The surface this binder covers is built around a strand, with helices on either side and loops at one end. It belongs to phosphoribosylformylglycinamidine cyclo-ligase, a purine biosynthesis enzyme from Thermoplasmata, and the sequence here may be just one domain of it.

Target: MRPGDAIIGIESSGIHSNGYTLARKVFTENGYSFHDEMDEIGVIGTALLEPTRIYVKEILELWQHVDVKGIAHITGSGLRKIARLSKDVCFTIDEPLQPQPIFRIIQKLGNVSDSEMYRTFNMGMGMAVIVAKEYAENALDILTRYHTAQVVGNVREGSGVEIPSLGIHI

Starting binder: MSKKEILKIILEFLKEILEGKVPSDESLKKYMPAIEKFAKKYGIKVDIEKEEDGEYSVFLRKL

This is the structural model for those sequences.
């Protein structure tokens, strides 16, 4: 991986299974039942149980047609997972995918900072794919046939993962 | 076996982990060397890490 490589984010379906325990705790500690309804997400229990998105087909197709440098599944440790792909570069997220409403509800109920939310949850991005810049359009042509995907940023000199617009560096 | 077929096998195994269907620690320990050796033959490094909360993280890198 080197400066200039593109970071492509693939949309999650919501909390995914890896986020259940913490999400469930936030609702129960704030007096909600999983049978309760909330605007934007409907029945809380149904929203929490939204099936984890499966990325196998698009990753297989992508790997055969594009020079993929790395792939990270974004789990309960949030965006910092991307940094495990390389410690010699910074992963700069300039245009993050928009989190689904359930994340903002959890953030409000738990009184959680943006930084902690991105350290804990996928925040709408279930997979990060690193490709050479010249392959970004080809990669998107493949990925968007399956799920919403976009270039969310690029690799730069430095270390860690950052979202400059939110003042996040992790 | 083709690069596509091997990657499919790796991703299907990892799919269960990603869906929260965690194999036993013994099963994962038993099979990871074979998965890593297989992937390396095709220029792929596979890393699976167990987090403190029992969650697994999956990383694929080009060798």
């Amino acid at each position: 991986m080197r400066p200039g490589d593109a970071i492509i984010g693939i949309e999650s379906s919501g909390i995914h299974s890896n986020g259940y325990t913490l999400a469930r705790k936030v609702f129960t500690e704030n007096g909600y039942s999983f049978h309760d309804e909330m605007d934007e997400i409907g029945v809380i229990g149904t929203a929490l149980l939204e099936p984890t998105r499966i990325y196998v087909k698009e990753i297989l197709e992508l790997w055969q047609h594009v020079d993929v440098k790395g792939i990270a599944h974004i789990t309960g440790s949030g965006l910092r997972k991307i940094a495990r792909l390389s410690k010699d570069v910074c992963f700069t997220i300039d245009e993050p995918l928009q989190p689904q409403p359930i994340f903002r509800i959890i953030q409000k109920l738990g009184n959680v900072s943006d930084s902690e939310m991105y350290r804990t949850f996928n925040m709408g991005m279930g997979m990060a794919v690193i490709v050479a810049k010249e392959y970004a359009e080809n990669a998107l042509d493949i990925l968007t046939r399956y799920h919403t995907a976009q270039v969310v940023g690029n690799v730069r000199e430095g270390s860690g993962v950052e979202i400059p617009s939110l003042g996040i560096h992790i | 076996m083709s690069k596509k077929e091997i990657l499919k096998i790796i991703l299907e195994f990892l799919k269960e982990i990603l869906e929260g269907k965690v194999p036993s620690d013994e099963s994962l320990k038993k099979y990871m060397p074979a998965i890593e050796k297989f992937a390396k033959k095709y220029g792929i490094k596979v890393d699976i890490e167990k987090e403190e909360d029992g969650e697994y993280s999956v990383f694929l890198r080009k060798l």

The 63-residue binder lays its first helix against the target's L60 and W63, pairs its second strand with the target's K69–H73 strand, and reaches K81 and R84 with its first. Nothing here is measured: every structure and every effect on binding is a model's prediction. Each trial mutates the baseline, the best design so far.

The first trial is K4R, at a helix lysine resting on the target's Q64. Predicted binding holds, and the baseline stays. The arginine cannot be placed with confidence, so its contacts are unknown.

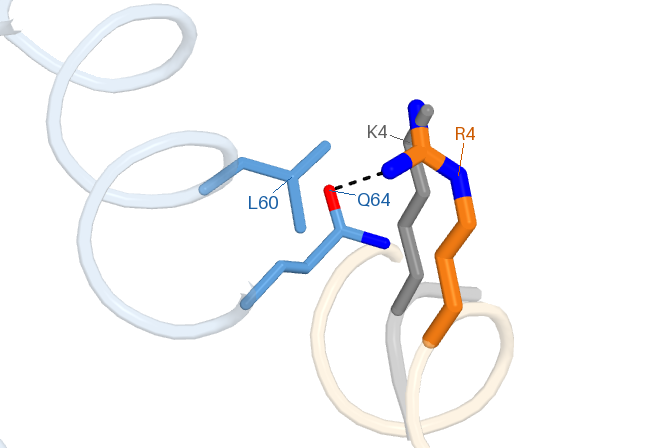
K4R near the target's L60 and Q64, with the old side chain gray, the new one orange and target residues blue. These views use one predicted model apiece and draw its polar contacts as dashes; a bond that most other predictions lack is treated as absent in the text.

F13L changes a helix residue with no steady hold on the target. The modelled interaction persists about unaltered, and the mutation is set aside. The pose is again uncertain, though little change is plausible away from the interface.

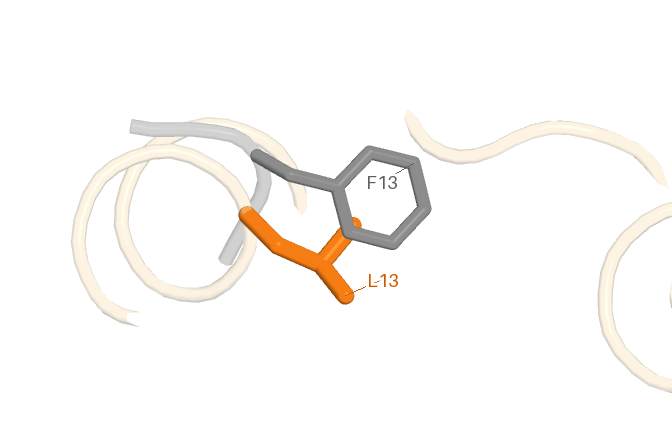
F13L, with no target residue close enough to draw.

S57N replaces a second-strand serine that hydrogen-bonds to the target's K81. The predicted verdict is neutral, so serine stays. Asparagine still leans on K81 but bonds to the target's T75 instead, apparently an even trade.

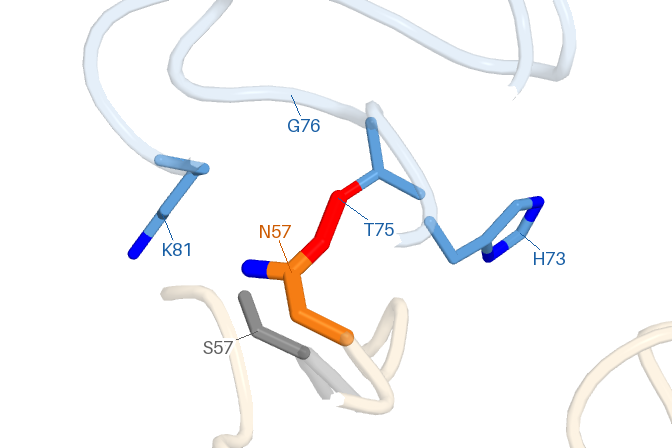
S57N beside the target's H73, T75, G76 and K81.

K8R/E55H changes a lysine lying on the target's L60 and a glutamate hydrogen-bonded to its N18. Predicted binding rises, and this becomes the baseline. R8 only grazes the leucine, H55 settles against the target's S17, and the binder's E51 gains a hydrogen bond to T75. The loop contacts may fit better, but neither mutation can be credited alone.

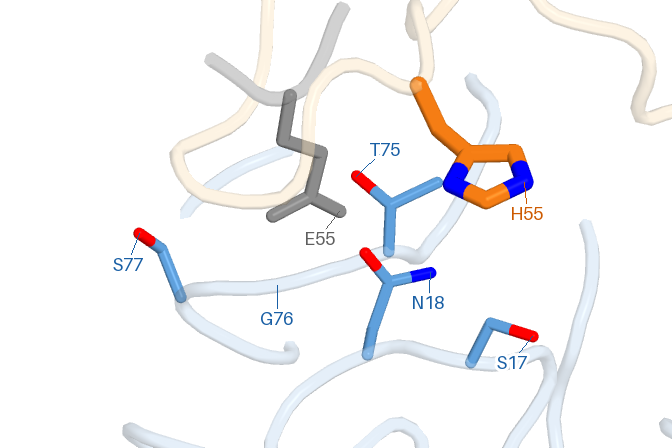
E55H among the target's S17, N18, T75, G76 and S77.

K62R alters a lysine that forms a salt bridge with the target's D67 and a backbone bond with its K69. Binding should persist much as before, and the baseline is unchanged. Arginine keeps both links and adds a hydrogen bond to the target's V68 backbone. Either positive side chain seems to serve.

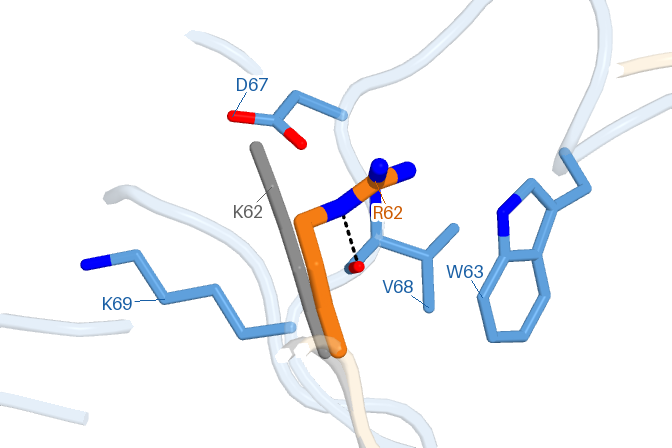
K62R with the target's W63, D67, V68 and K69.

V58N/L60N changes binder residues whose backbones pair with the target's H73 and I71; the leucine also presses on W63. Predicted binding worsens sharply, and the pair is dropped. No reliable pose emerges. Asparagine is polar and a poor strand former, so it may undermine both pairing and packing, at either position or both.

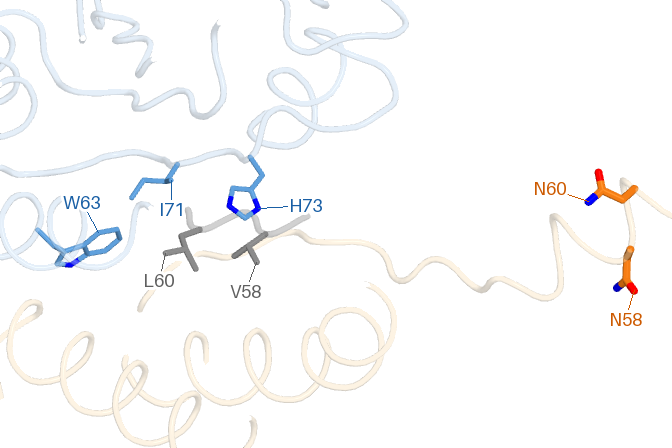
L60N and V58N, laid onto the earlier design's pose, by the target's W63, I71 and H73.

E51D/L60I shortens a glutamate that touches the target's T75 and K81, and swaps that same binder leucine for its isomer. The modelled interaction strengthens, giving a new baseline. D51 hydrogen-bonds to the target's G76 backbone, the binder's D53 reaches the backbone of G19, and I60 keeps the W63 contact and the strand pairing. Isoleucine suits strands and aspartate may suit the loop, but their contributions cannot be separated.

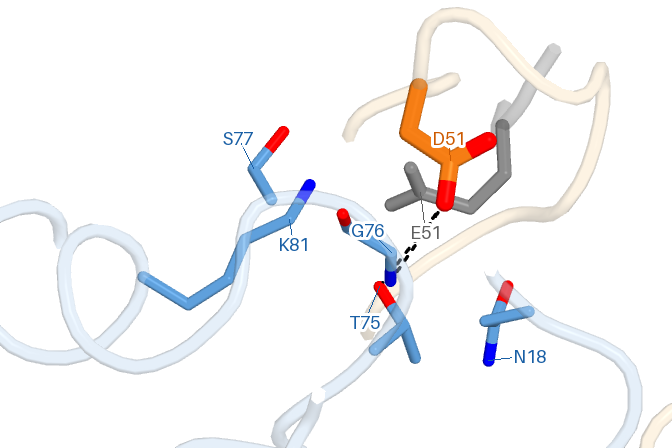
E51D near the target's N18, T75, G76, S77 and K81.

K15Q replaces a helix lysine that by now has no steady target contact. Binding is expected to weaken greatly, so lysine stays. Glutamine packs against the target's I54 and V56, while the binder's L7 loses I59. These shifts hardly explain so large a loss; the lysine's charge may matter.

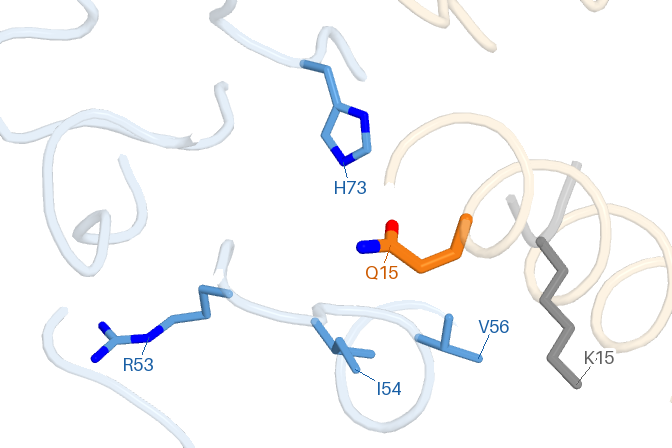
K15Q facing the target's R53, I54, V56 and H73.

H55I replaces the histidine resting on the target's S17. Predicted binding drops, and the mutation is not kept. Isoleucine merely brushes S17, N18 and T75, so in this design it probably sits too loosely to replace the ring.

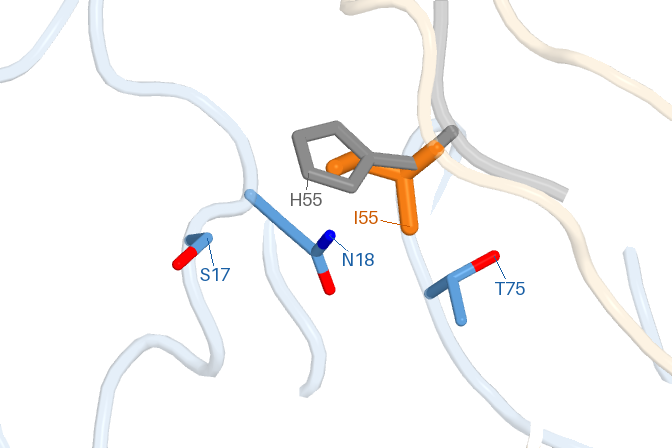
H55I beside the target's S17, N18 and T75.

K4F/L18W puts aromatic rings on the helix, where K4 touches the target's L60 and Q64 and L18 touches its V56. Modelled binding weakens, leaving the baseline in place. F4 keeps the packing but loses a backbone hydrogen bond to Q64, and W18 reaches the target's H73. Elsewhere the binder's I44 loses W63, so the added bulk may shift the fit.

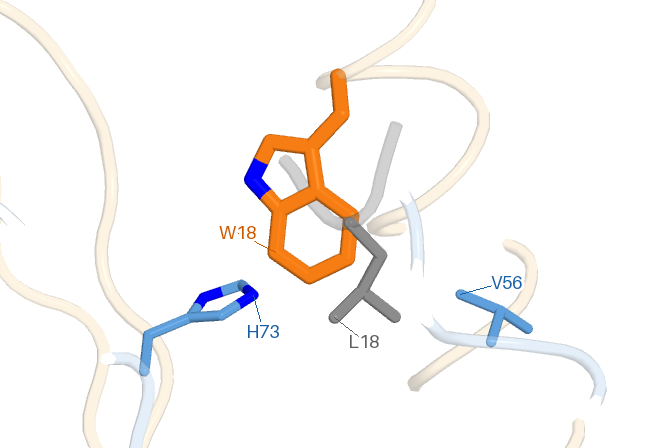
L18W by the target's V56 and H73, with the old binder laid onto the new pose.

I44T changes a first-strand isoleucine packed against the target's W63. Predicted binding worsens greatly, and isoleucine is retained. Threonine makes no steady contact, and the binder's K62 also loses W63. A smaller, polar side chain probably covers the tryptophan's broad ring poorly.

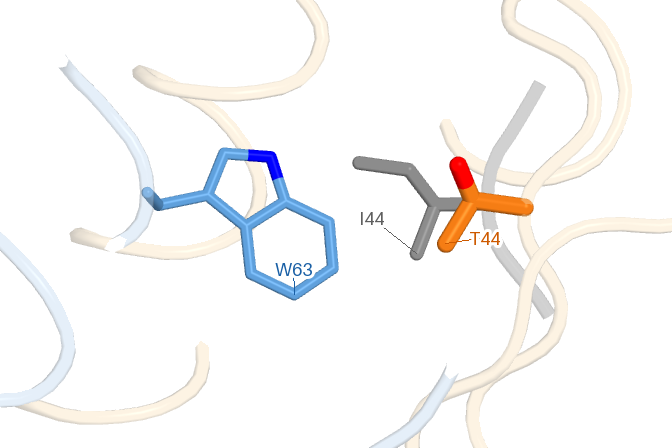
I44T next to the target's W63.

I17V/H55I trims an isoleucine that grazes the target's H73 and again replaces the histidine on S17. The computed interaction weakens, and neither is adopted. Both new side chains make only glancing contact. H55I already loses alone on this baseline, so the valine's effect is unclear.

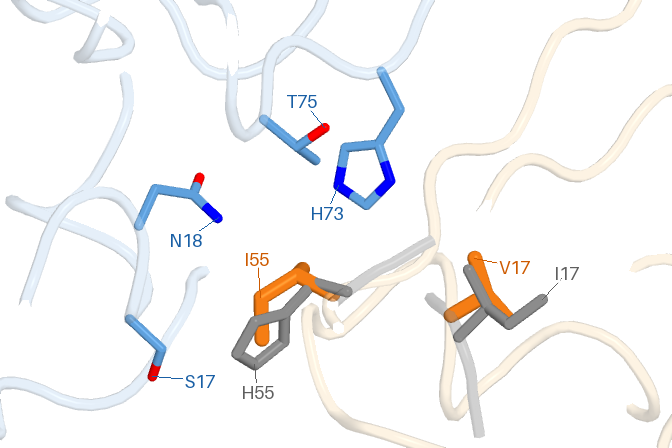
H55I and I17V with the target's S17, N18, H73 and T75.

K3E reverses a charge that skims the target's W63 and Q64. The predicted verdict is a loss, so K3 remains. Glutamate packs on W63 and hydrogen-bonds to it, but the binder's D51 loses its bond to G76. The new contact may come at the expense of the fit elsewhere.

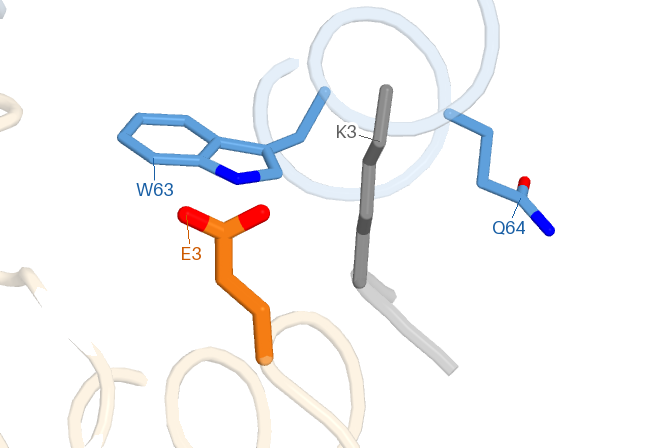
K3E near the target's W63 and Q64.

R8E reverses another helix charge, at the arginine lying on the target's L60. Predicted binding drops, and arginine stays. Glutamate still touches the leucine, although the binder's K62 loses W63. Local contacts explain little, but with K3E and K15Q this suggests that the helix benefits from positive charge.

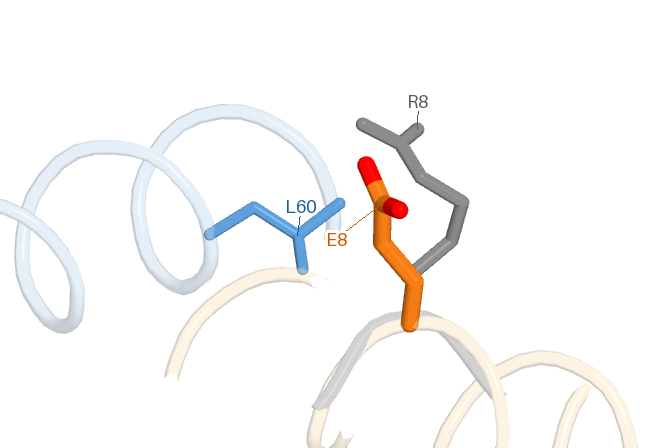
R8E against the target's L60.

E49A removes a first-strand glutamate that forms salt bridges with the target's K81 and R84. Binding is expected to strengthen, and the variant becomes the baseline. Alanine packs against both residues, and the binder's D47 takes up a salt bridge with R84. The binder's D53 also bonds to T21, and its Y56 backbone to T75. The smaller side chain may let the strands settle more snugly.

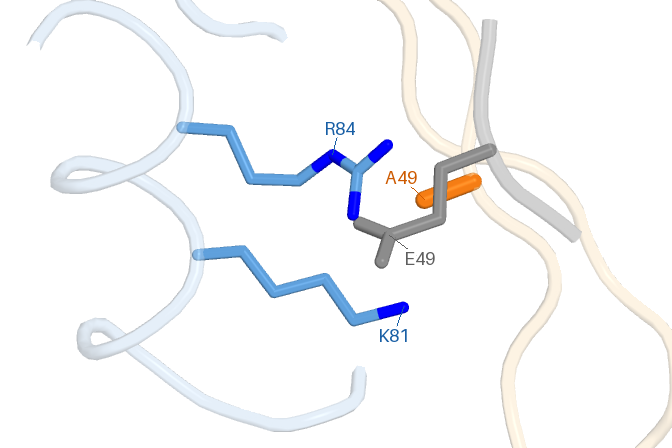
E49A beside the target's K81 and R84.

I17V/D53N pairs the trim near the target's H73 with a change to the loop aspartate that hydrogen-bonds to its G19, Y20 and T21. Predicted binding worsens sharply, and both are discarded. V17 still only skims H73, while N53 gives up those bonds for one to the target's N18 backbone. A carboxylate suits the exposed backbone amides at the start of a helix, so its loss is the likelier cause, though neither mutation is tested alone.

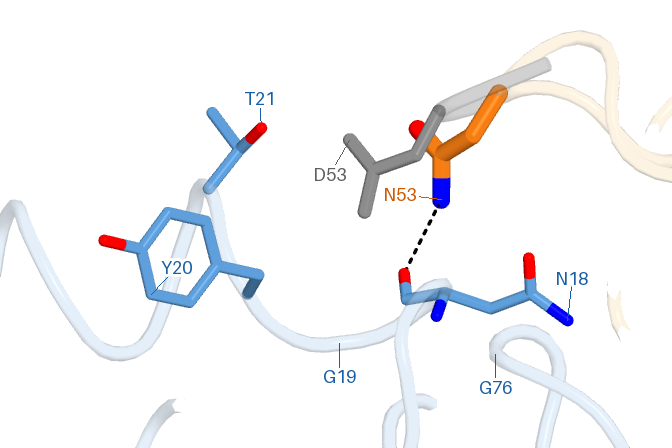
D53N among the target's N18, G19, Y20, T21 and G76.

H55I/R61I replaces a histidine and an arginine that touch the target's S17 and L85, respectively, and hydrogen-bond to their backbones. The modelled interaction strengthens, and both are carried forward. I55 now packs on the target's T75, and I61 stays against L85. Two isoleucines may stabilize the strand while offering nonpolar contact. Since H55I lost earlier, the gain could come from R61I or from a better setting for I55 after E49A.

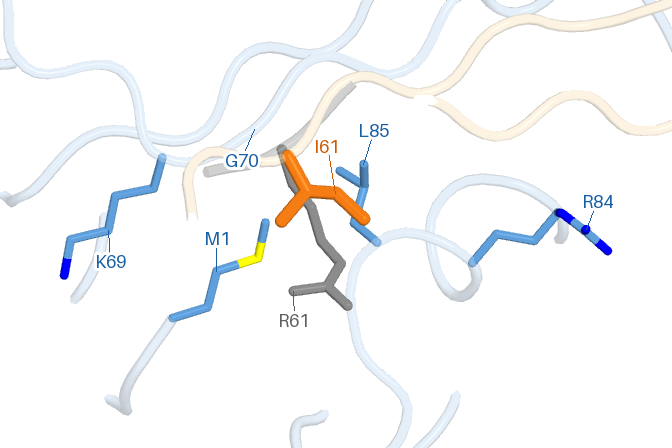
R61I with the target's M1, K69, G70, R84 and L85.

That design is the overall best. It carries K8R, E49A, E51D, E55I, L60I and R61I, has a confidently modelled interface, and is predicted to bind far better than the start.

Final binder: MSKKEILRIILEFLKEILEGKVPSDESLKKYMPAIEKFAKKYGIKVDIAKDEDGIYSVFIIKL

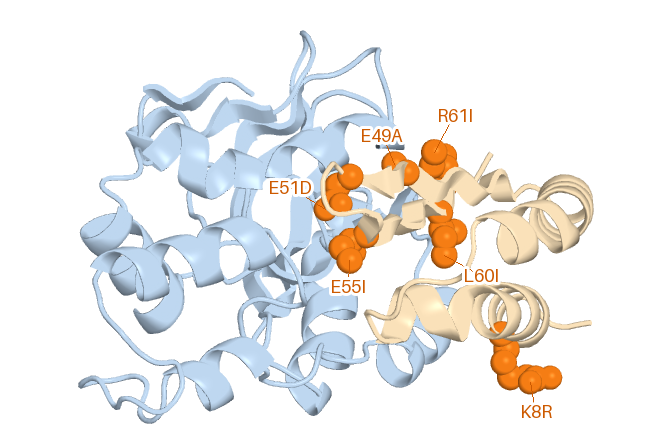
The final complex, with the target pale blue, the binder pale orange and the side chains that differ from the start as orange spheres.

The predictions favor a binder that pairs its backbone with the target's K69, I71 and H73, using hydrophobic strand formers such as V58 and I60. The target's W63 and L60 want nonpolar cover, supplied by the binder's L7, L11, I44 and I60, while the binder's F59 and I61 cover L85. Around that core, the favored design has a positive residue at 62 facing the target's D67, an acid at 47 facing R84, a small side chain at 49, and aspartates at 51 and 53 near the target's S77 and T21. Isoleucine at 55 is favored only in the final combination.

The predictions argue against making the binder's 44 polar, putting asparagines at both 58 and 60, or removing positive charge at 3, 8 or 15. They also caution, less directly, against neutralizing its D53 or loading positions 4 and 18 with aromatic rings.